# Substitutions in an antibody Fv directed at an Acinetobacter DUF1311 domain-containing protein

The target is a DUF1311 domain-containing protein from Acinetobacter, possibly one domain of it: MKKIVLLGICLASSLTFAAGQDTDACNELADLAAAVMQQRQDGVPLETQERIALEFEDESKALYEEIVQASYEQPIYRTDLVKQQSVEKIRKQYFELCMAAEKVH

The starting Fv, numbered sequentially along each chain, is: VH: QVQLVQSGAEVKKPGSSVKVSCKASGGTFSNHIYSWVRQAPGQGLEWMGRIIPVFDITNYAQKFQGRVTITADKSTSTAYMELSSLRSEDTAVYYCARERVLSDDDDHAFEYWGQGTLVTVSS VL: DIQMTQSPSSVSASVGDRVTITCRASQGIDNDLAWYQQTPGKAPKLLIYAASNLQSGVPSRFSGSGSGTDFTLTISSLQPEDFATYYCQQYDDLPVTFGPGTKVDIK

Co-folded model of the target and the binder:
């Protein structure tokens, strides 16, 4: 489990501001989404994610739970190639959502 | 497969409000962008605004600012558009659409569309 | 706001004809342009995204080109099911704006 990535999101308590503010913040969010999908593909049970979610507050918790839901609705794929493709896909999705929020201040 | 299903046609009086629903199925809801587009009879397409539900961020076209409210209910996977102070020129088909997010960097085209909701404003 | 124009406003053509529709933006929009097809009584359908990329499931007789301010949709061999109105749309900046549409009638 990548505690550093999760702590980074926890310390960035205003994820809505991060989503609208700059590319570095959007990369951090995208990296979190990638990490959660990687854990899904590695067979980490949903209960572990629910426990991790308790480390977040308010909007950060809601955002983390959304990422977990999106990741855990996907199957655990059979091959490493397809697993990695699923990780890259969710990363790009959350990066693009974050950057789309930036278009209007 | 992704589907967007809208609420049924409505007949409204001038000065009233209408709230149109758009239920998404066939995938996740909150991590996409949903736009509302209207089309008056025999006319072109007009973007009204959008919502990014995961961030609860909305953007409205200036023409509709102050009259339109776009919301999302994550628990029912449903987006809503409410238009107030209706006038006869608001008679149109109202569409919800979902933007592409999972492809190239410069791609926010409207990939999925609801079936449309006719709103008729008449005395 | 970015204004979008289209030419022609309508065209009548025979099955098998090559049809070309142009779209112009009031400022540079890179390749942030989509083309939609709309048949009467139905929602628009995405044909082309990013100026030149064909949407999945769209026949290869449709193609898009252009960048900056000038864009073209081409139907290489018109089919009876291509009777529709075609809209361009920019998504480079908010508000999202559409062209006024081009109606294609089959003779």
């Amino acid at each position: 489990m990548k505690k550093i990535v999760l702590l980074g999101i926890c310390l960035a308590s205003s994820l809505t501001f991060a989503a609208g503010q700059d590319t570095d913040a959007c990369n951090e969010l995208a990296d979190l989404a990638a990490a959660v999908m990687q854990q899904r593909q590695d067979g980490v049970p949903l209960e572990t994610q629910e426990r991790i979610a308790l480390e977040f507050e308010d909007e950060s918790k809601a955002l983390y739970e959304e990422i977990v839901q999106a990741s855990y609705e996907q199957p655990i794929y059979r091959t490493d190639l397809v697993k990695q493709q699923s990780v890259e896909k969710i990363r790009k999705q959350y990066f693009e959502l974050c950057m789309a929020a930036e278009k209007v201040h | 497969q992704v589907q967007l299903v809208q609420s049924g046609a409505e007949v409204k009086k001038p000065g009233s409000s209408v709230k149109v629903s758009c239920k998404a199925s066939g995938g996740t809801f909150s991590n996409h962008i949903y736009s509302w587009v209207r089309q008056a009879p025999g006319q072109g397409l007009e973007w009204m605004g959008r919502i990014i539900p995961v961030f609860d961020i909305t953007n409205y076209a200036q023409k509709f600012q102050g009259r339109v409210t776009i919301t999302a209910d994550k628990s029912t996977s449903t987006a809503y558009m409410e238009l107030s102070s209706l006038r006869s020129e608001d008679t149109a088909v109202y569409y919800c659409a979902r933007e592409r997010v999972l492809s190239d960097d410069d791609d926010h085209a409207f990939e999925y569309w609801g079936q449309g909701t006719l709103v008729t404003v008449s005395s | 706001d970015i204004q979008m124009t289209q030419s022609p406003s309508s065209v009548s053509a025979s099955v098998g004809d090559r049809v070309t529709i142009t779209c112009r933006a009031s400022q540079g929009i890179d390749n942030d342009l989509a083309w939609y097809q709309q048949t009467p009584g139905k929602a628009p359908k995405l044909l082309i995204y990013a100026a030149s990329n064909l949407q999945s499931g769209v026949p290869s007789r449709f193609s898009g080109s252009g960048s900056g301010t000038d864009f073209t949709l081409t139907i290489s061999s018109l089919q009876p099911e291509d009777f529709a109105t075609y809209y361009c749309q920019q998504y480079d900046d908010l508000p999202v704006t559409f062209g006024p549409g081009t109606k294609v009638d089959i003779k």

All structures and effects described here are model-based predictions, and none has been tested experimentally.

(1) Given heavy S103D, predicted binding to the target stays level with that of the starting design, which remains the parent. Serine and aspartate at this CDR-H3 position both hydrogen-bond to target K92 through their backbone. A main-chain contact can survive a change of side chain, and the added carboxylate forms no salt bridge with the lysine.

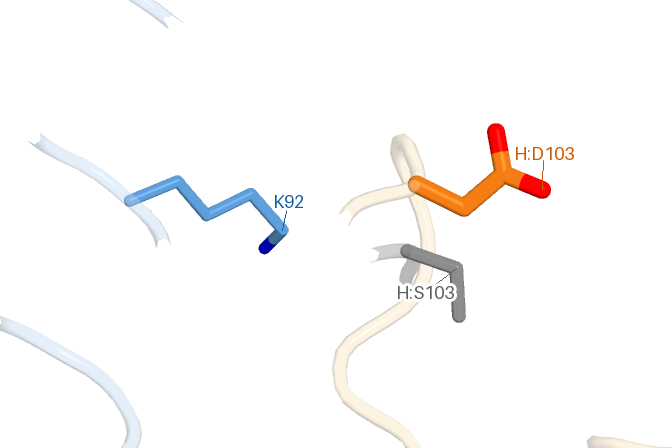
Heavy S103D beside target K92, with the old side chain in gray, the new one in orange and the target residue in blue. Throughout, dashed lines are the polar contacts of just the one model drawn; only those that persist from model to model count as bonds in the text.

(2) The heavy N59F/L102E candidate's modelled affinity probably stays level with the parent's. In CDR-H3, heavy E102 gains a salt bridge to target K89 but loses the leucine's packing against target Q93. In CDR-H2, heavy F59 grazes target A100 where asparagine grazed V104, and heavy R50 loses its hydrogen bond to the target A100 backbone. Gains and losses may cancel, and neither substitution is kept.

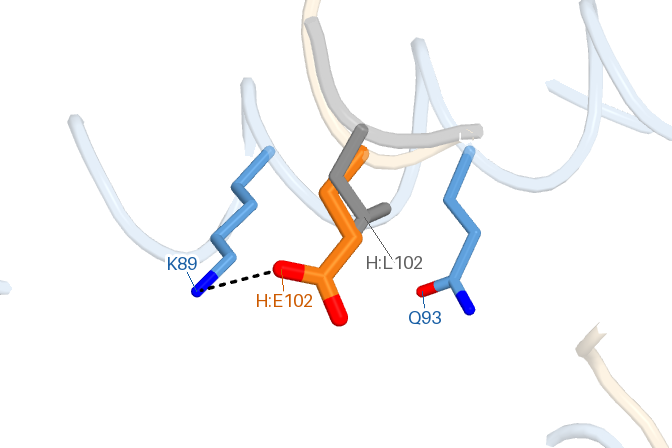
Heavy L102E with target K89 and Q93.

(3) Once heavy L102G is made, the predicted interaction is strengthened, and this candidate becomes the parent. The leucine's packing against target K89 and Q93 gives way to a hydrogen bond from the glycine backbone to target E96, while heavy N31 stops packing against target Q93. Glycine permits backbone angles that other residues disfavor, which may let CDR-H3 settle more comfortably against the target helix.

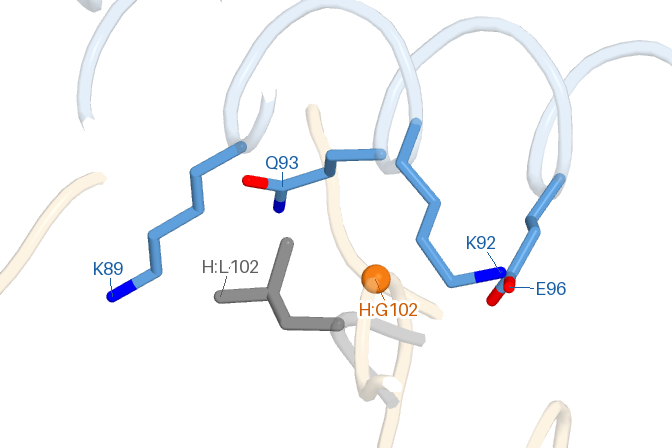
Heavy L102G with target K89, K92, Q93 and E96.

(4) With heavy V101M, computed binding stays about level, and valine is retained. Valine in this part of CDR-H3 rests against target Q93 and L97, whereas methionine keeps only L97, and heavy N31 picks up packing and a hydrogen bond with target Q93. Either nonpolar side chain seems able to cover the target leucine.

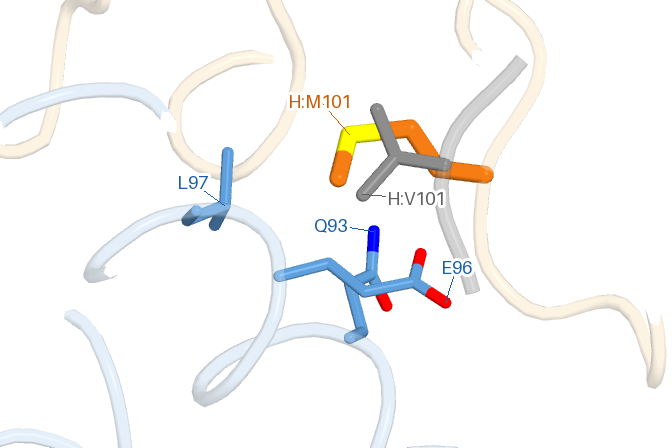
Heavy V101M with target Q93, E96 and L97.

(5) The light D92G candidate's predicted affinity probably matches that of the parent, which is unchanged. This CDR-L3 residue hydrogen-bonds to target K103 through its backbone both before and after the substitution, so the carboxylate appears to contribute little despite the nearby positive charge.

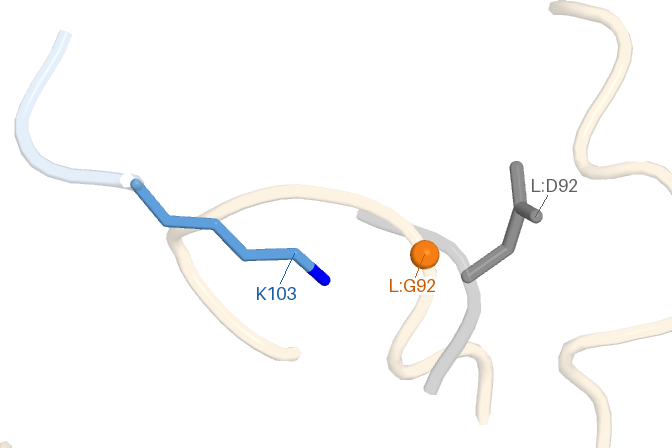
Light D92G with target K103.

(6) Once heavy Y34F/I52F is made, the modelled interaction is undermined. Heavy position 34, in CDR-H1, has no lasting target contact with either residue. In CDR-H2, heavy F52 keeps the isoleucine's contacts with target A100 and A101 and also reaches L97, so the contacts do not explain the decline. The ring may crowd the site, or the tyrosine hydroxyl may matter within the antibody, but the two effects cannot be separated.

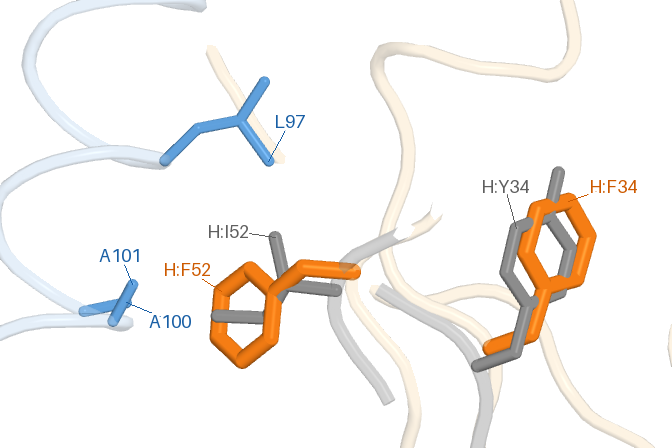
Heavy Y34F/I52F with target L97, A100 and A101.

(7) Given heavy R50V/I52W, predicted binding drops sharply. In the parent's CDR-H2, heavy R50 hydrogen-bonds to the target A100 backbone and heavy I52 lies against target A100 and A101. The candidate cannot be placed reliably on the target, so its contacts are unknown. Valine cannot supply the arginine's hydrogen bond and tryptophan is much bulkier than isoleucine; either change, or both, could be responsible.

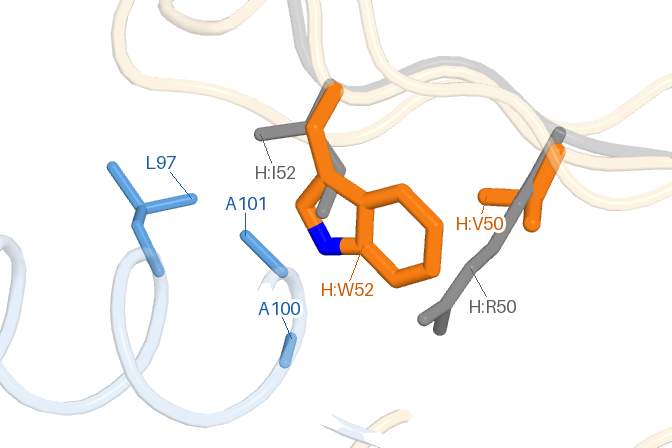
Heavy R50V/I52W laid onto the parent's pose, with target L97, A100 and A101.

(8) The heavy I57V/D106N candidate's computed affinity probably rises above the parent's, and both substitutions are carried forward. In CDR-H3, heavy D106 forms a salt bridge with target K92 but sits close to the like charge of target E96. Neutral asparagine packs against both and hydrogen-bonds to E96. In CDR-H2, heavy V57 rests on target A101, which isoleucine only brushes. Relief of charge repulsion is a plausible cause, although neither substitution is tested alone.

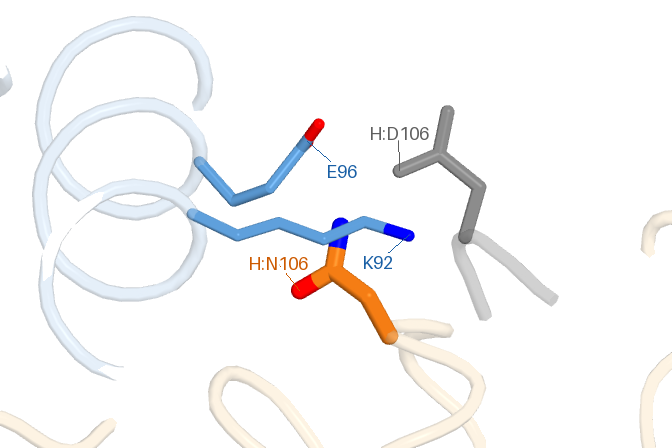
Heavy D106N with target K92 and E96.

(9) Once heavy N31L/G102L is made, the predicted interaction is weakened. In CDR-H1, heavy L31 keeps contact with target Y94 and adds L97, but loses the backbone hydrogen bond to target Q93. Heavy G102 only skims target K89 and Q93 in this parent, and leucine merely grazes target K92. Heavy I52 gains packing with target L97, while heavy N106 loses it with target K92. The decline agrees with the earlier preference for glycine, though heavy N31L may share in it.

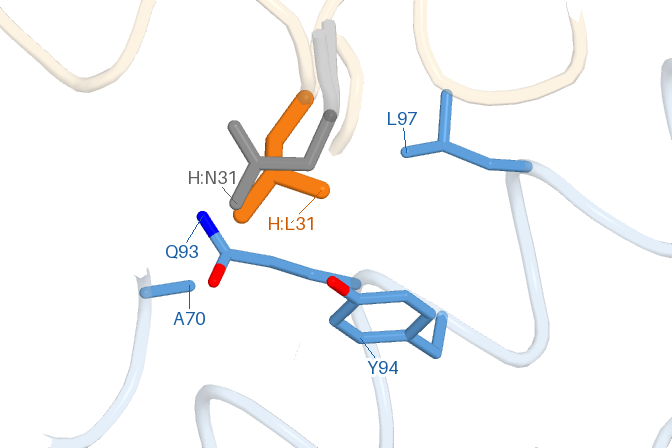
Heavy N31L with target A70, Q93, Y94 and L97.

(10) With heavy G102R, modelled binding drops. The arginine packs against target K89, but its neighbor, heavy V101, loses contact with target L97. A long cationic side chain is an awkward partner for a lysine, and accommodating it may draw the loop away from a more useful hydrophobic contact.

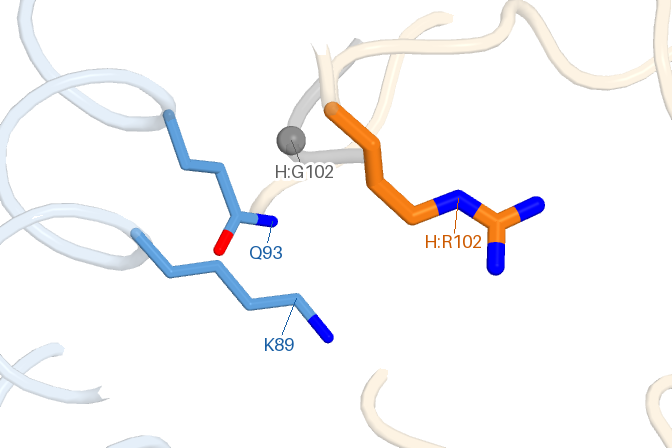
Heavy G102R with target K89 and Q93.

(11) The heavy G102F candidate's predicted affinity probably sinks below the parent's. The ring lies against target K89 and Q93, yet heavy N106 loses its packing with target K92 and E96 and its hydrogen bond to the latter. Since phenylalanine is uncharged, added bulk or lost backbone freedom seems a better general explanation at this position than charge.

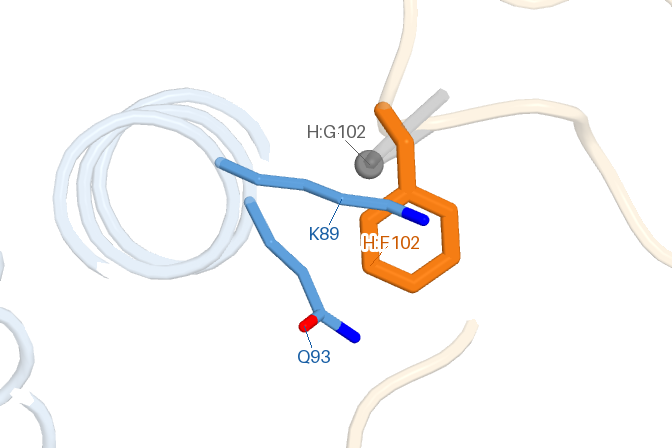
Heavy G102F with target K89 and Q93.

(12) Once heavy N31H is made, the computed interaction is undermined. Histidine preserves the asparagine's contacts with target Q93 and Y94, and adds packing against target E66 and A70 and hydrogen bonds to Y94 and the E66 backbone. Heavy T28 trades packing with target A70 for a hydrogen bond to E73, and heavy R50 and H108 gain contacts with target A100 and E96, respectively. These gains leave the decline unexplained and show that a busier interface need not fare better.

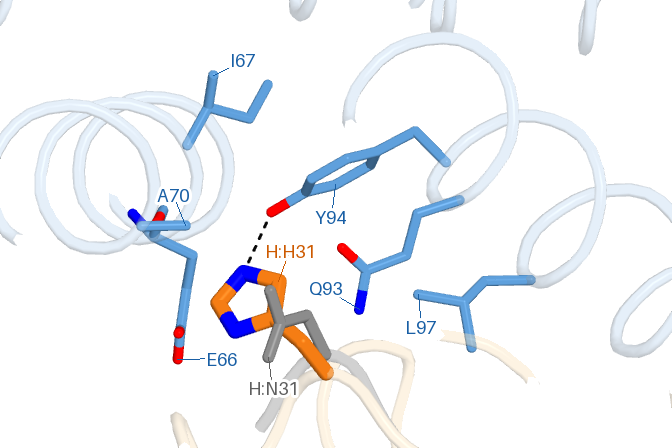
Heavy N31H with target E66, I67, A70, Q93, Y94 and L97.

(13) Given heavy F55N, predicted binding falls steeply. This CDR-H2 phenylalanine nestles among target L29, L63, L97, C98 and A101. Asparagine leaves that patch and, along with heavy V54, meets target F17 instead, while heavy N106 loses its hold on target E96. A small polar amide is a poor replacement for an aromatic ring in nonpolar surroundings, and the size of the loss suggests that the ring anchors the interface.

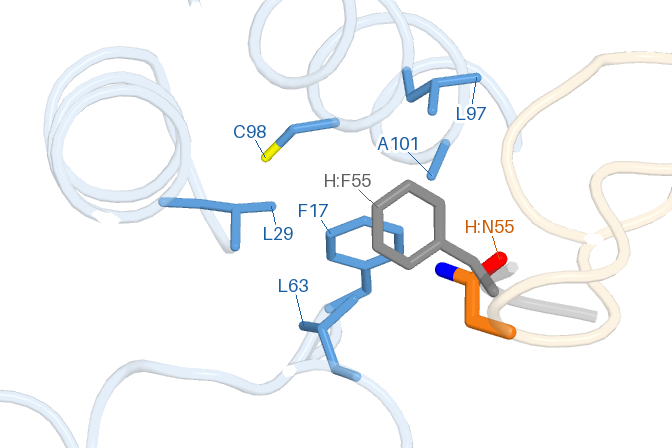
Heavy F55N with target F17, L29, L63, L97, C98 and A101.

(14) The light Y91E candidate's modelled affinity probably stays level with the parent's, and the substitution is not kept. The CDR-L3 tyrosine hardly reaches target K103, whereas glutamate hydrogen-bonds to it through the backbone without forming a salt bridge. Heavy N106 loses its packing against target K92, which may offset any gain.

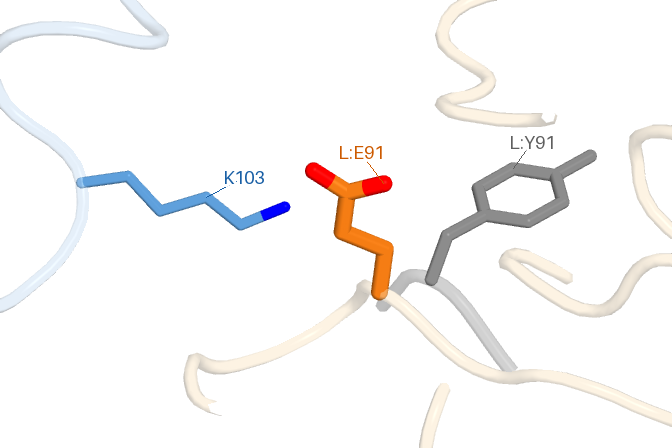
Light Y91E with target K103.

(15) Once heavy V101E is made, the predicted interaction is weakened. Valine packs against target E96 and L97 in this parent, while glutamate makes only glancing contact with target K89 and Q93. Heavy S103 gains a backbone hydrogen bond to target K92, but heavy N106 loses its packing there and its hydrogen bond to target E96. As methionine is tolerated, the likely difficulty is a carboxylate facing a leucine and another acid.

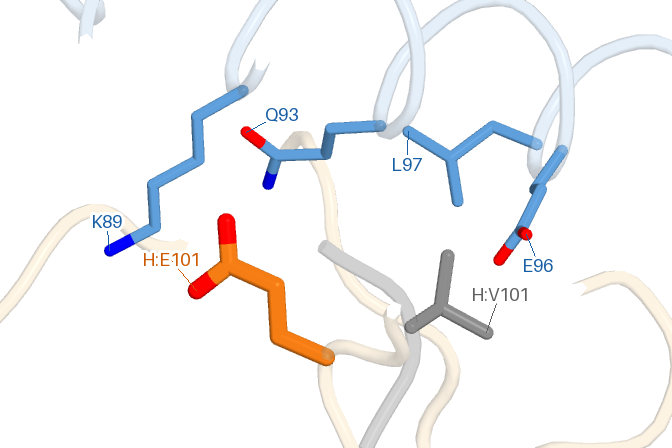
Heavy V101E with target K89, Q93, E96 and L97.

(16) With heavy H108R, computed binding rises, and this candidate becomes the parent. The CDR-H3 histidine only brushes target E96 and A100, whereas the longer arginine donates a hydrogen bond to the E96 backbone. Heavy G102 and S103 regain their backbone hydrogen bonds to target E96 and K92, respectively, and heavy N106 exchanges its previous contacts for a hydrogen bond to target K92. The arginine's reach may help seat the whole loop along the helix.

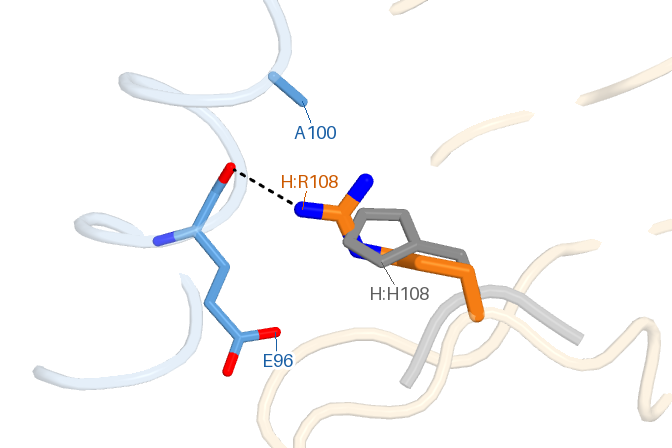
Heavy H108R with target E96 and A100.

(17) The heavy G102H candidate's predicted affinity probably sinks far below the parent's. The glycine's backbone hydrogen bond to target E96 disappears, and histidine finds no stable contact in its place. Heavy V101 also parts from target L97, and heavy N106 loses its hydrogen bond to target K92. A side chain here again appears to disturb the surrounding loop.

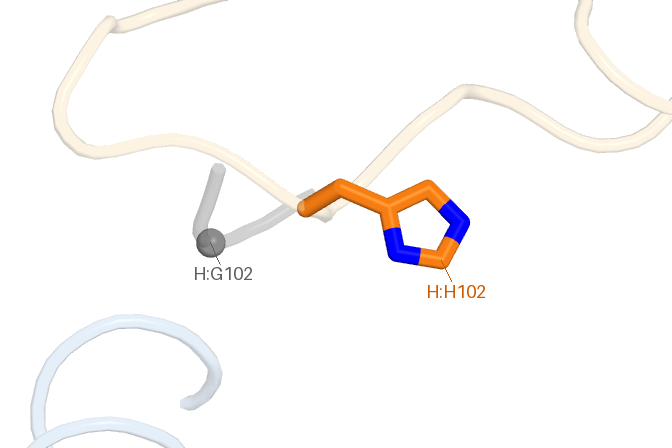
Heavy G102H with the parent laid onto the candidate's pose and no target residue near enough to be drawn.

(18) Once heavy R50Y/R108T is made, the modelled interaction is severely undermined. Both arginines' hydrogen bonds to the target backbone, at A100 and E96, are lost. Heavy Y50 and N59 instead lie against target V104, and heavy T108 has no persistent contact. The new packing seems a poor exchange for those bonds, though the loss cannot be apportioned between the substitutions.

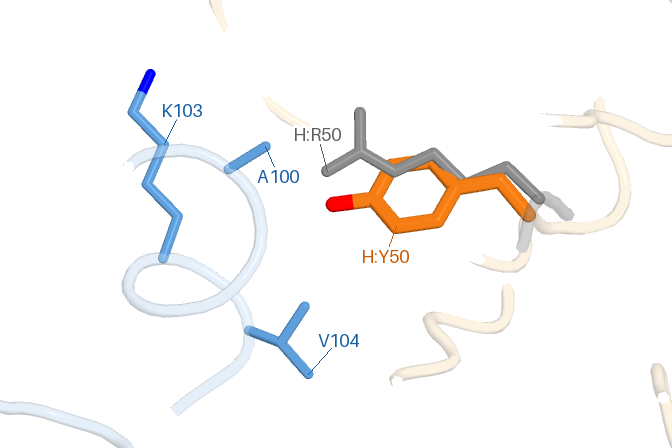
Heavy R50Y with target A100, K103 and V104.

The best design overall is candidate 16, which carries heavy I57V/L102G/D106N/H108R and an unchanged light chain. It is predicted to bind far better than the starting Fv, and its interface is modelled with confidence.

Its sequence is: VH: QVQLVQSGAEVKKPGSSVKVSCKASGGTFSNHIYSWVRQAPGQGLEWMGRIIPVFDVTNYAQKFQGRVTITADKSTSTAYMELSSLRSEDTAVYYCARERVGSDDNDRAFEYWGQGTLVTVSS VL: DIQMTQSPSSVSASVGDRVTITCRASQGIDNDLAWYQQTPGKAPKLLIYAASNLQSGVPSRFSGSGSGTDFTLTISSLQPEDFATYYCQQYDDLPVTFGPGTKVDIK

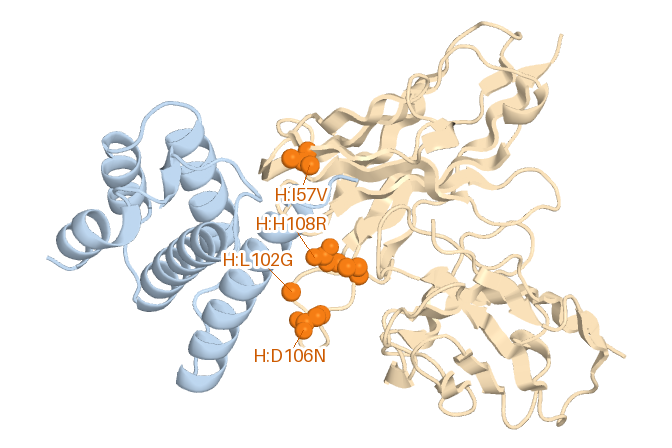
The whole final complex, with the target in pale blue, the binder in pale orange and the side chains that differ from the start as orange spheres.

Against this target, the predictions favor a heavy-chain interface that joins a hydrophobic anchor to a closely fitted polar loop. The anchor appears to be heavy F55, whose ring sits among target A19, L29, L63, L97, C98 and A101. Aliphatic side chains at heavy I33, I52, V57 and V101 cover target L97, A100 and A101, with methionine also tolerated at heavy position 101. Heavy T28, S30, V54 and K74 engage the target helix bearing E66, A70 and E73, but their preferences are untested.

Along target K92 to A100, the predictions favor hydrogen bonds, many involving a backbone, over added salt bridges. This means glycine at heavy position 102, arginine at heavy position 108 and asparagine at heavy position 31. On the weaker evidence of paired substitutions, it also means a neutral amide at heavy position 106, arginine at heavy position 50 and no aromatic ring at heavy position 52. The substitutions tried at heavy position 103 and light positions 91 and 92 make little predicted difference. The changes to avoid are a small polar residue in place of heavy F55, acidic side chains facing target E96, and bulk at heavy position 102, where a local contact tends to cost the contacts of neighboring residues.